# Fitting a two-helix minibinder to a BolA-like protein

The binder covers a surface of a rosid BolA-like protein made of a helix, a loop and a neighbouring strand, where hydrophobic side chains lie among polar groups and accessible backbone.

Target sequence: MASRAAIAMLSRAQRIKSNLQSALEASLLEIEDVSHQHASHAAVRASGSDGETHFNVKIVSTKFEGKSLVNRHRMVYDALADELQSGLHALSIVAKTPQEIAKK

Starting binder, 65 residues: QEYEAFNEEFFRELREFFLDFEASMREKAKAAGNVDPKELRRIILEHYRAMARSLFAEALEQAKQ

The two are predicted to dock like this:
């Protein structure tokens, strides 16, 4: 109960960051809410619904070593299952190892 | 190495990922017991589009290396 007020103050972006850090021990984690970019497209303009539904995620983690691209994306989706059930509609993911980032 | 990013193993893994994701979404909707099937289908399809775009974009970047 002591953390209930702190959780209520977290945005979806902050919850995504916390969940990915906890599950994947990310050395780099960048999360961008891009819902407004999709809200300005004609299809989303007609719908009117756009709050914290679309995110770009860049994550660097040693846990991706030896994992195929599809399995890296699966690992991210597994960590965010609750958000995906409660209003997260789309993720754009870049999932790399520290070695991949350091090489060039 | 470029054609390995779009080989049959990639598409097999992709299909399994999509099927597992859909099963999870449908299982949770069933457990909730108050499901609009048209809305659930729409949400699942929206996720499929985002998953495919993101995976294909990253696979193309790997192929350039």
């Amino acid at each position: 109960m002591a953390s209930r007020a702190a959780i209520a103050m977290l945005s979806r972006a902050q919850r995504i960051k916390s969940n990915l850090q906890s599950a994947l021990e990310a050395s780099l984690l960048e999360i961008e809410d891009v819902s407004h970019q999709h809200a300005s497209h004609a299809a989303v303009r007609a719908s009117g619904s756009d709050g914290e539904t679309h995110f770009n995620v860049k994550i660097v983690s040693t846990k991706f070593e030896g994992k195929s691209l599809v399995n890296r994306h699966r690992m991210v989706y597994d960590a965010l299952a609750d958000e995906l059930q409660s209003g997260l509609h789309a993720l754009s993911i870049v999932a790399k190892t520290p070695q991949e980032i350091a090489k060039k | 190495q470029e054609y390995e990013a779009f080989n049959e193993e990639f598409f097999r893994e992709l299909r399994e990922f999509f099927l597992d994701f859909e099963a999870s979404m449908r299982e949770k909707a069933k457990a909730a017991g108050n499901v609009d099937p048209k809305e659930l289908r729409r949400i699942i399809l929206e996720h499929y589009r985002a998953m495919a775009r993101s995976l294909f974009a990253e696979a193309l970047e790997q192929a350039k290396q």

All structures and binding effects here are predictions from computer-built interfaces, not measurements.

At the start, the binder's first helix runs along target Val70, Arg74 and Tyr77, while its second reaches from target His89 along the strand to Val94. Each design makes replacements in the parent sequence, meaning the best binder so far.

## The face around target Val70 and Tyr77

Design 1. Is the F10M variant a predicted improvement over the parent sequence for binding the target?

Result: No, it is on par, and the parent stays. Binder Phe10 rests against target Val70, whereas methionine only grazes it. Binder Ile43 and Glu46 pick up contacts elsewhere, so the ring's contribution may be small or offset.

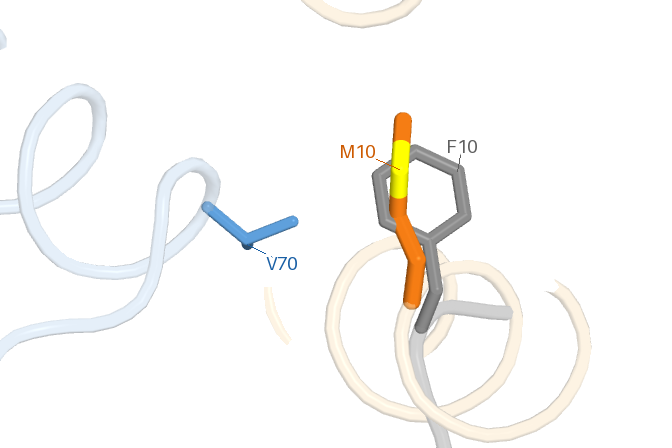
F10M beside target Val70, with the old side chain gray, the new one orange and target residues blue. The close-ups each come from a single predicted structure, whose polar contacts are dashed; only those that persist from model to model count as bonds in the text.

Design 2. How does L55G affect the computed thermodynamic favourability of binding?

Result: It goes down. Leu55, on the binder's second helix, fits against target Leu69, Val70 and His73. Glycine keeps only a trace of contact with Leu69, probably leaving a hydrophobic gap, and may also loosen the helix.

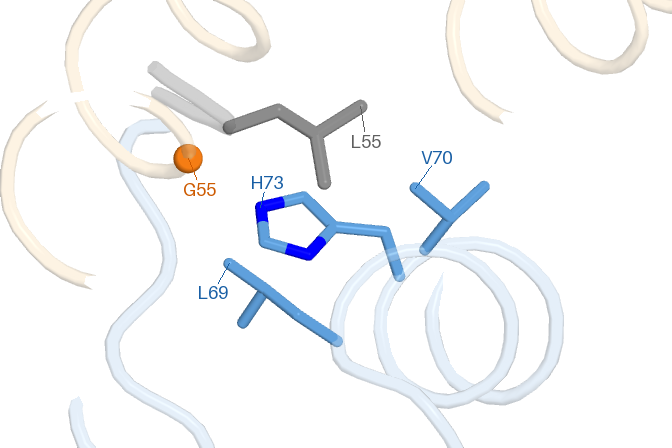
L55G with target Leu69, Val70 and His73.

Design 3. If the F21P variant were built, would it be expected to beat the parent at binding?

Result: Probably not; it would fall far short. Binder Phe21 lies against target Tyr77, but the variant cannot be placed reliably. Proline removes the aromatic ring and a backbone hydrogen-bond donor, plausibly disrupting the first helix.

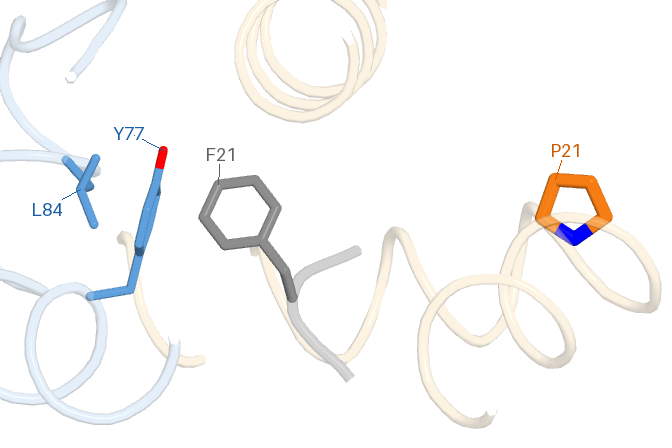
F21P laid onto the parent's pose, with target Tyr77 and Leu84.

Design 4. Do F17H, M25Q and M51H together improve predicted binding?

Result: No, they are a large step backward. In the parent, Phe17 spans target Val70, His73, Arg74 and Tyr77, Met51 meets Tyr77, and Met25 skims Leu84 and Gln85. The variant has no dependable binding arrangement. Making three hydrophobic side chains more polar may spoil the patch, though no single replacement can be blamed.

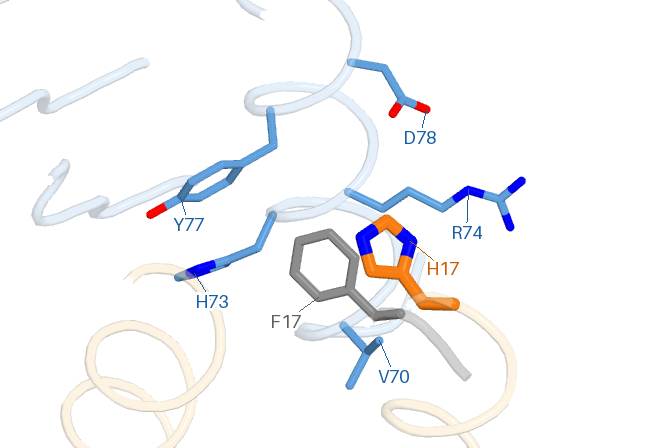
F17H with target Val70, His73, Arg74 and Tyr77.

Design 5. What do E13V, M51H and L55I do to the modelled favourability of binding?

Result: It drops sharply. The parent's Glu13 hydrogen-bonds to target Ser68, while its Met51 and Leu55 cover the hydrophobic face. The variant's placement is too uncertain to describe new contacts. M51H also appears in design 4, which makes it a suspect, but valine's inability to form the Ser68 bond could matter too.

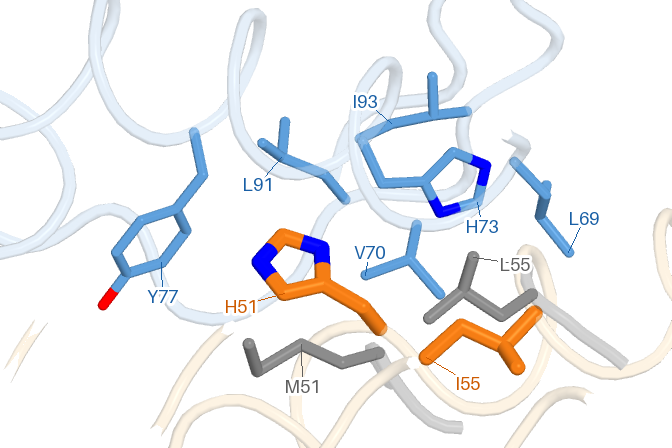
L55I and M51H with target Leu69, Val70, His73 and Tyr77.

## The second helix and the target's His89 loop

Design 6. Would an A50H variant be expected to outdo the parent at binding?

Result: Probably not; they would be even. Alanine and histidine both sit against target Ala90, and binder Met25 gains contacts with target Leu84 and Gln85. The position seems to accept a larger side chain without rewarding it, and alanine stays.

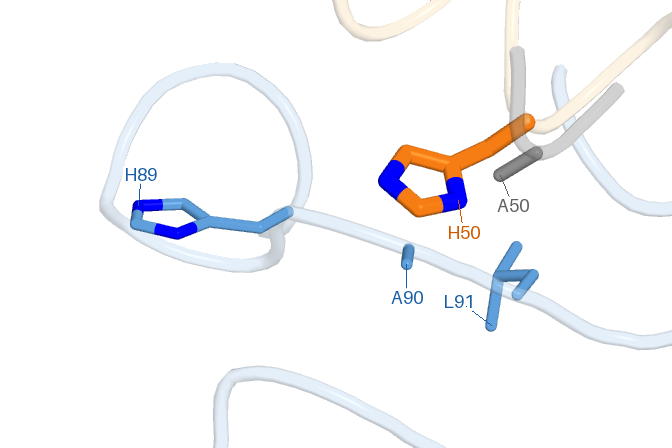
A50H with target His89, Ala90 and Leu91.

Design 7. Is E46A an improvement in predicted binding?

Result: No, it is level with the parent. Binder Glu46 touches target His89 and hydrogen-bonds to it, while alanine makes no lasting contact. That bond appears to be worth little, perhaps because water is an equally good partner.

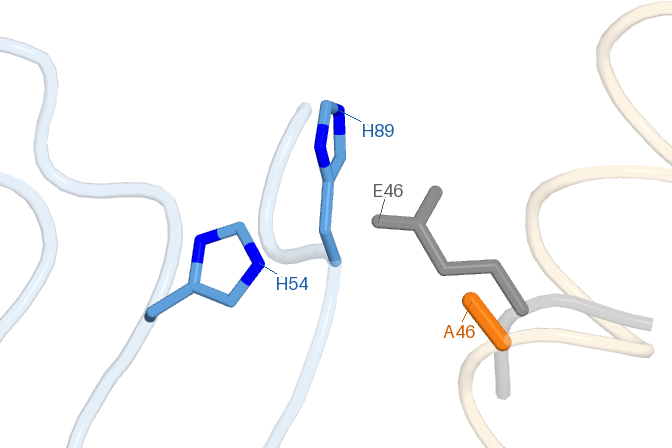
E46A with target His54 and His89.

Design 8. How does the computed favourability of binding respond to L55S?

Result: It falls. Serine only brushes target Leu69, giving up leucine's contacts with Val70 and His73. Since serine and glycine both do worse, lost hydrophobic bulk is a likelier explanation than glycine's flexibility alone.

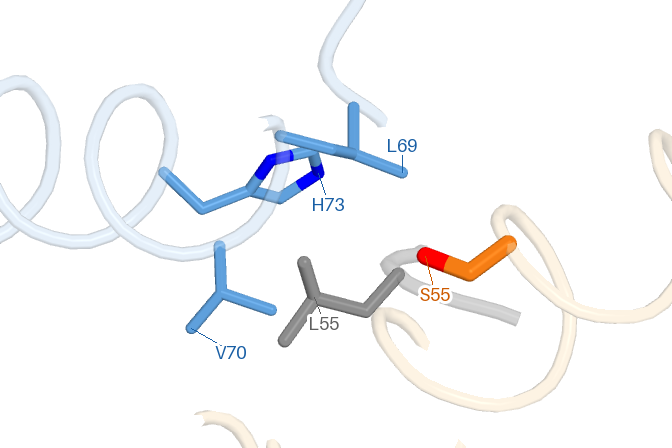
L55S with target Leu69, Val70 and His73.

Design 9. Assuming a variant with Q1N, E46I and H47Q were built, would it be expected to bind better than the parent?

Result: Most likely, yes, and it becomes the parent sequence. Binder Ile46 keeps contact with target His89 without the hydrogen bond. Binder His47 bonds to the backbone of target Leu88 and His89, whereas Gln47 reaches that of Leu84 and Leu88 and still touches His89. Binder Met25 also settles against Leu84. Position 1 has no steady contact either way, so the gain probably comes from the fit around the loop, though the replacements cannot be separated.

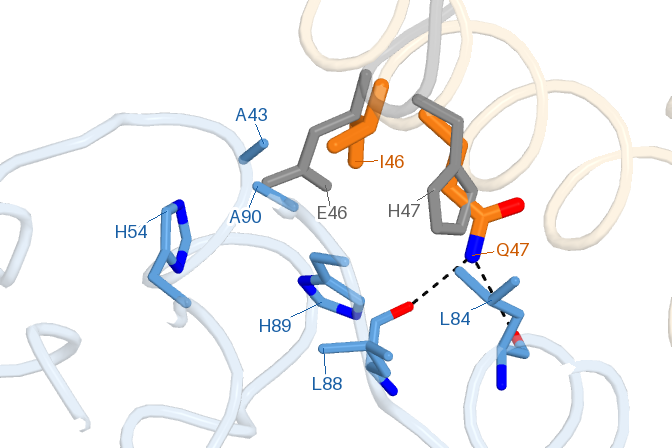
H47Q and E46I with target Leu84, Leu88, His89 and Ala90.

## Across the target's helix and strand

Design 10. Is the variant with F17M, M25F and A29P a predicted improvement in binding?

Result: No, it is a major setback. Binder positions 17 and 25 keep their target partners, and position 29 loses only a faint touch on target Gln85. These contacts do not explain the drop. Proline may strain the first helix, but it is not tested alone.

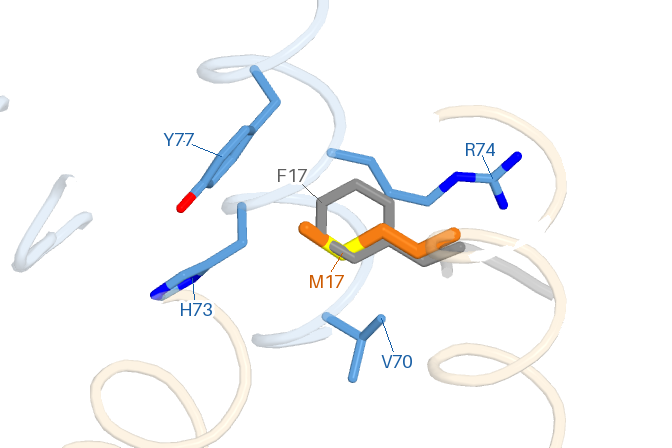
F17M with target Val70, His73, Arg74 and Tyr77.

Design 11. How is the predicted thermodynamic favourability of binding affected by E13D?

Result: It goes down steeply. Aspartate keeps the charge and the contact with target Val70, but is one carbon shorter and loses the hydrogen bond to Ser68. Target His73 also swaps its hydrogen-bond partner from binder Glu58 to Ser54. Reach appears to matter at position 13.

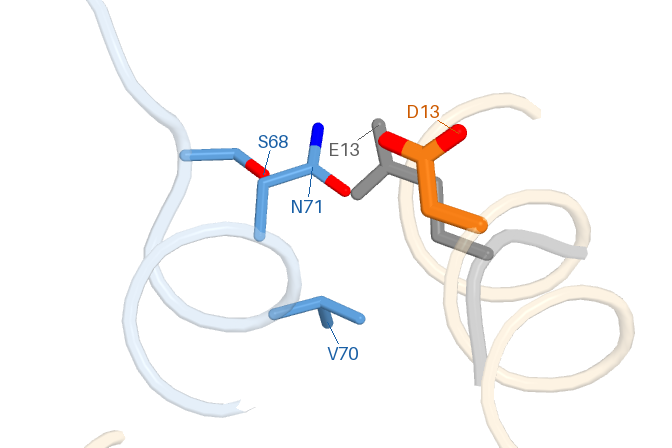
E13D with target Ser68, Val70 and Asn71.

Design 12. Would a binder carrying F17D, R49Q and S54W be expected to beat the parent?

Result: Probably not; it would trail far behind. No trustworthy complex emerges. Aspartate puts a charge where Phe17 covers the target helix, and tryptophan removes the small serine that bonds to the backbone of target Ile93. Either could be costly. Binder Arg49 has no steady contact to lose.

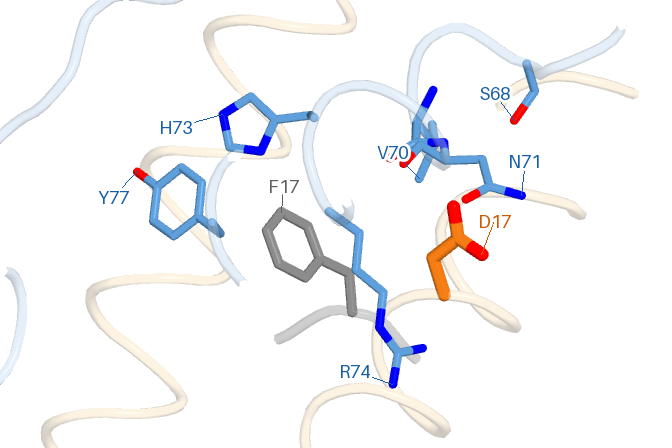
F17D with target Val70, His73, Arg74 and Tyr77.

Design 13. Does E58R improve on the parent's modelled binding?

Result: Yes, and it is carried forward. Both side chains lie against target Leu69 and Val94. Arginine trades glutamate's hydrogen bonds to His73 and the Ala95 backbone for one to the Ile93 backbone, while binder Ser54 takes up His73. A long hydrogen-bond donor may suit the strand's carbonyl oxygens better.

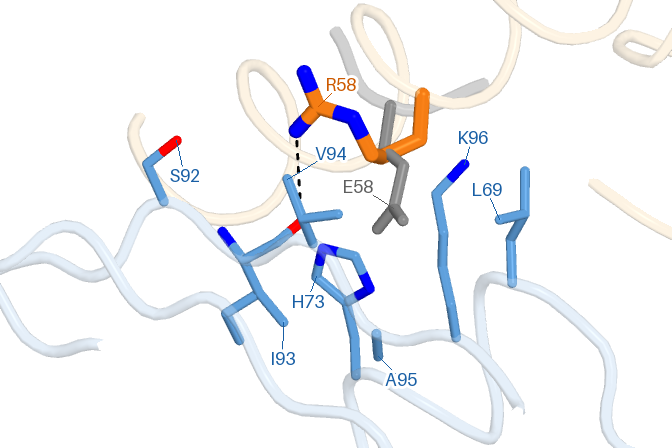
E58R with target Leu69, His73, Ile93, Val94 and Ala95.

Design 14. What happens to the computed favourability of binding with A52R?

Result: It goes up, and Arg52 joins the parent sequence. Neither residue at this second-helix position keeps contact with the target, so contacts offer no explanation. Longer-range electrostatics or an effect within the binder is possible.

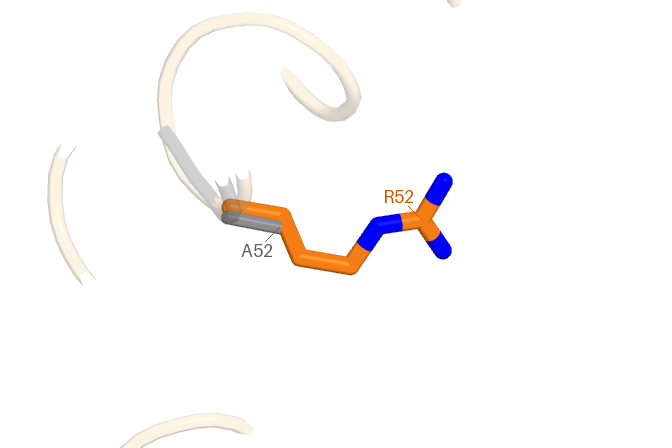
A52R, with no target residue near enough to draw.

## The rim and centre of the helical face

Design 15. If built, would a variant with Y3S, D20Y and A29G be predicted to bind better than the parent?

Result: Probably not; it would be far worse. Binder Asp20 forms a salt bridge with target Arg74, whereas tyrosine leans on Arg74 and hydrogen-bonds to target Asp78. Position 3 stays out of steady contact, and position 29 still skims target Gln85. The lost charge pair and a helix-weakening glycine are both plausible causes.

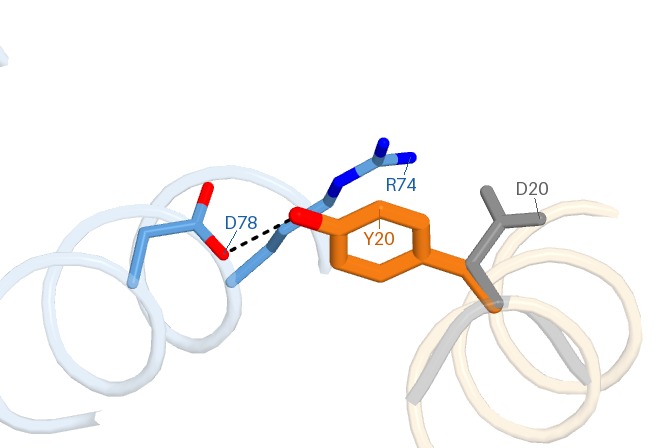
D20Y with target Arg74 and Asp78.

Design 16. Is M51I a predicted improvement for binding the target?

Result: No, it is a step backward. Both residues contact target Tyr77, so the loss is not explained by a missing partner. Isoleucine branches near the backbone and may fit the ring less well than flexible methionine.

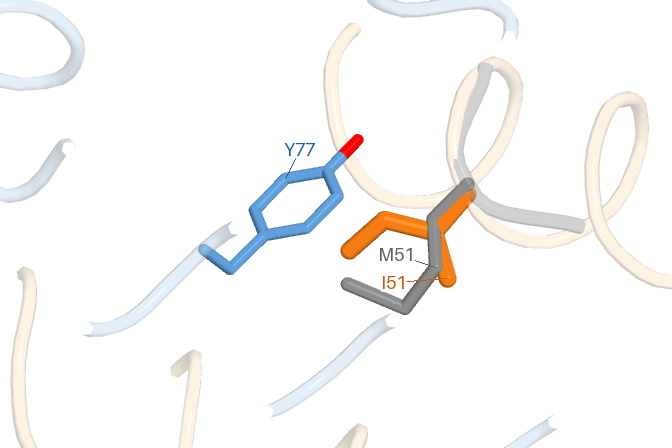
M51I with target Tyr77.

Design 17. How do L14F, F17L and R58Q affect the modelled favourability of binding?

Result: It is essentially unaffected, and the parent stays. Position 14 still only grazes target Val70. Leu17 keeps target Val70, His73 and Arg74 but loses Tyr77, while Gln58 keeps Leu69 and Val94 without the Ile93 bond. Binder Met25 also loses its backbone bond to target Gln85. The combination is tolerated, although opposing effects could be cancelling.

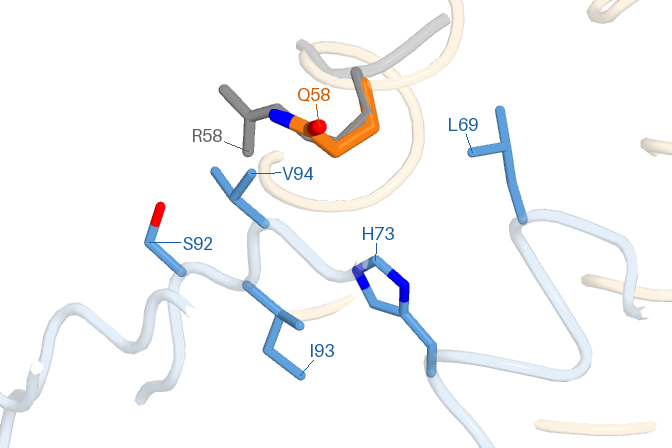
R58Q with target Leu69, His73, Ile93 and Val94.

Design 18. Would an A29E variant be expected to surpass the parent at binding?

Result: Probably not; it would lose by a wide margin. Binder Ala29 makes only glancing contact with target Gln85, yet the variant has no reliable docked position. A larger, charged side chain may crowd this edge or disturb the binder's fold, but the contacts leave the cause open.

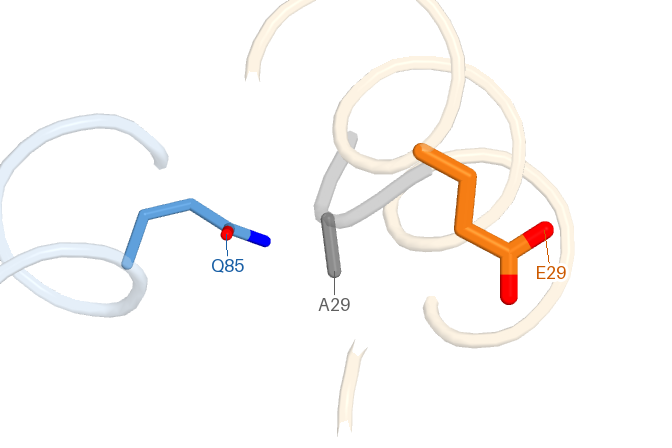
A29E laid onto the parent's pose, with target Gln85.

Design 19. Is L14M an improvement over the parent in computed binding?

Result: No, it is on par and is not kept. Leucine and methionine both sit at the fringe of target Val70. Binder Leu55 loses its contact with target Leu69 at no evident cost.

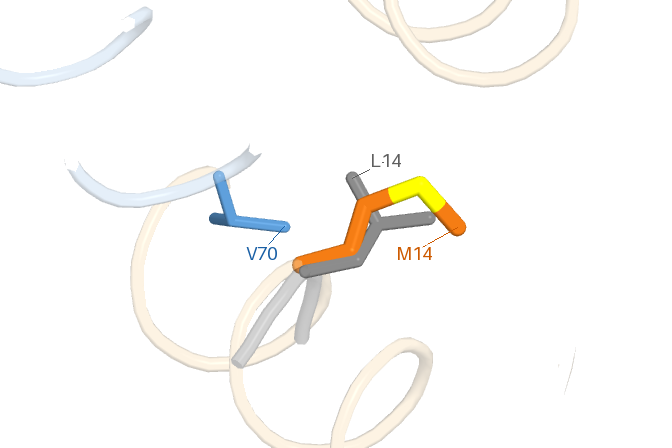
L14M with target Val70.

## The whole interface

The best binder is design 14, which carries Q1N, E46I, H47Q, A52R and E58R. It is predicted to bind far better than the start, with a confidently modelled interface.

Final sequence: NEYEAFNEEFFRELREFFLDFEASMREKAKAAGNVDPKELRRIILIQYRAMRRSLFARALEQAKQ

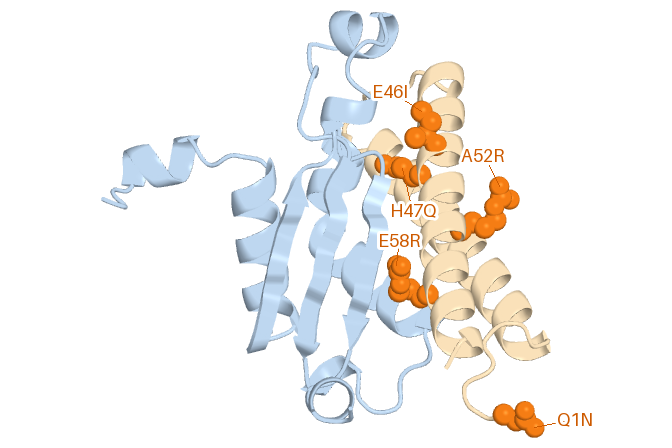
The final complex, with the target pale blue, the binder pale orange and side chains that differ from the start as orange spheres.

## What this target wants from a binder

The predictions favour a hydrophobic centre, with binder Phe17, Phe21, Met51 and Leu55 covering the face from target Leu69 to Tyr77. Position 55 appears to need bulk, and position 51 prefers methionine to isoleucine. Leucine is tolerated at 17 in one combination.

Around that centre, they favour polar groups with suitable reach: binder Glu13 for target Ser68, probably Asp20 for Arg74, and Ser54 and Arg58 for the Ile93 backbone. The set containing Ile46 and Gln47 suits the target's His89 loop, and binder Arg52 helps without steady contact. Binder positions 10, 14, 46 and 50 accept the replacements tried.

The predictions argue against shortening Glu13, shrinking Leu55, or putting proline in the first helix. Polar residues at 17 and 51 also look risky, though they appear only in combinations. Ala29 is best kept, since every design that replaces it is predicted to bind far worse, however little it touches the target.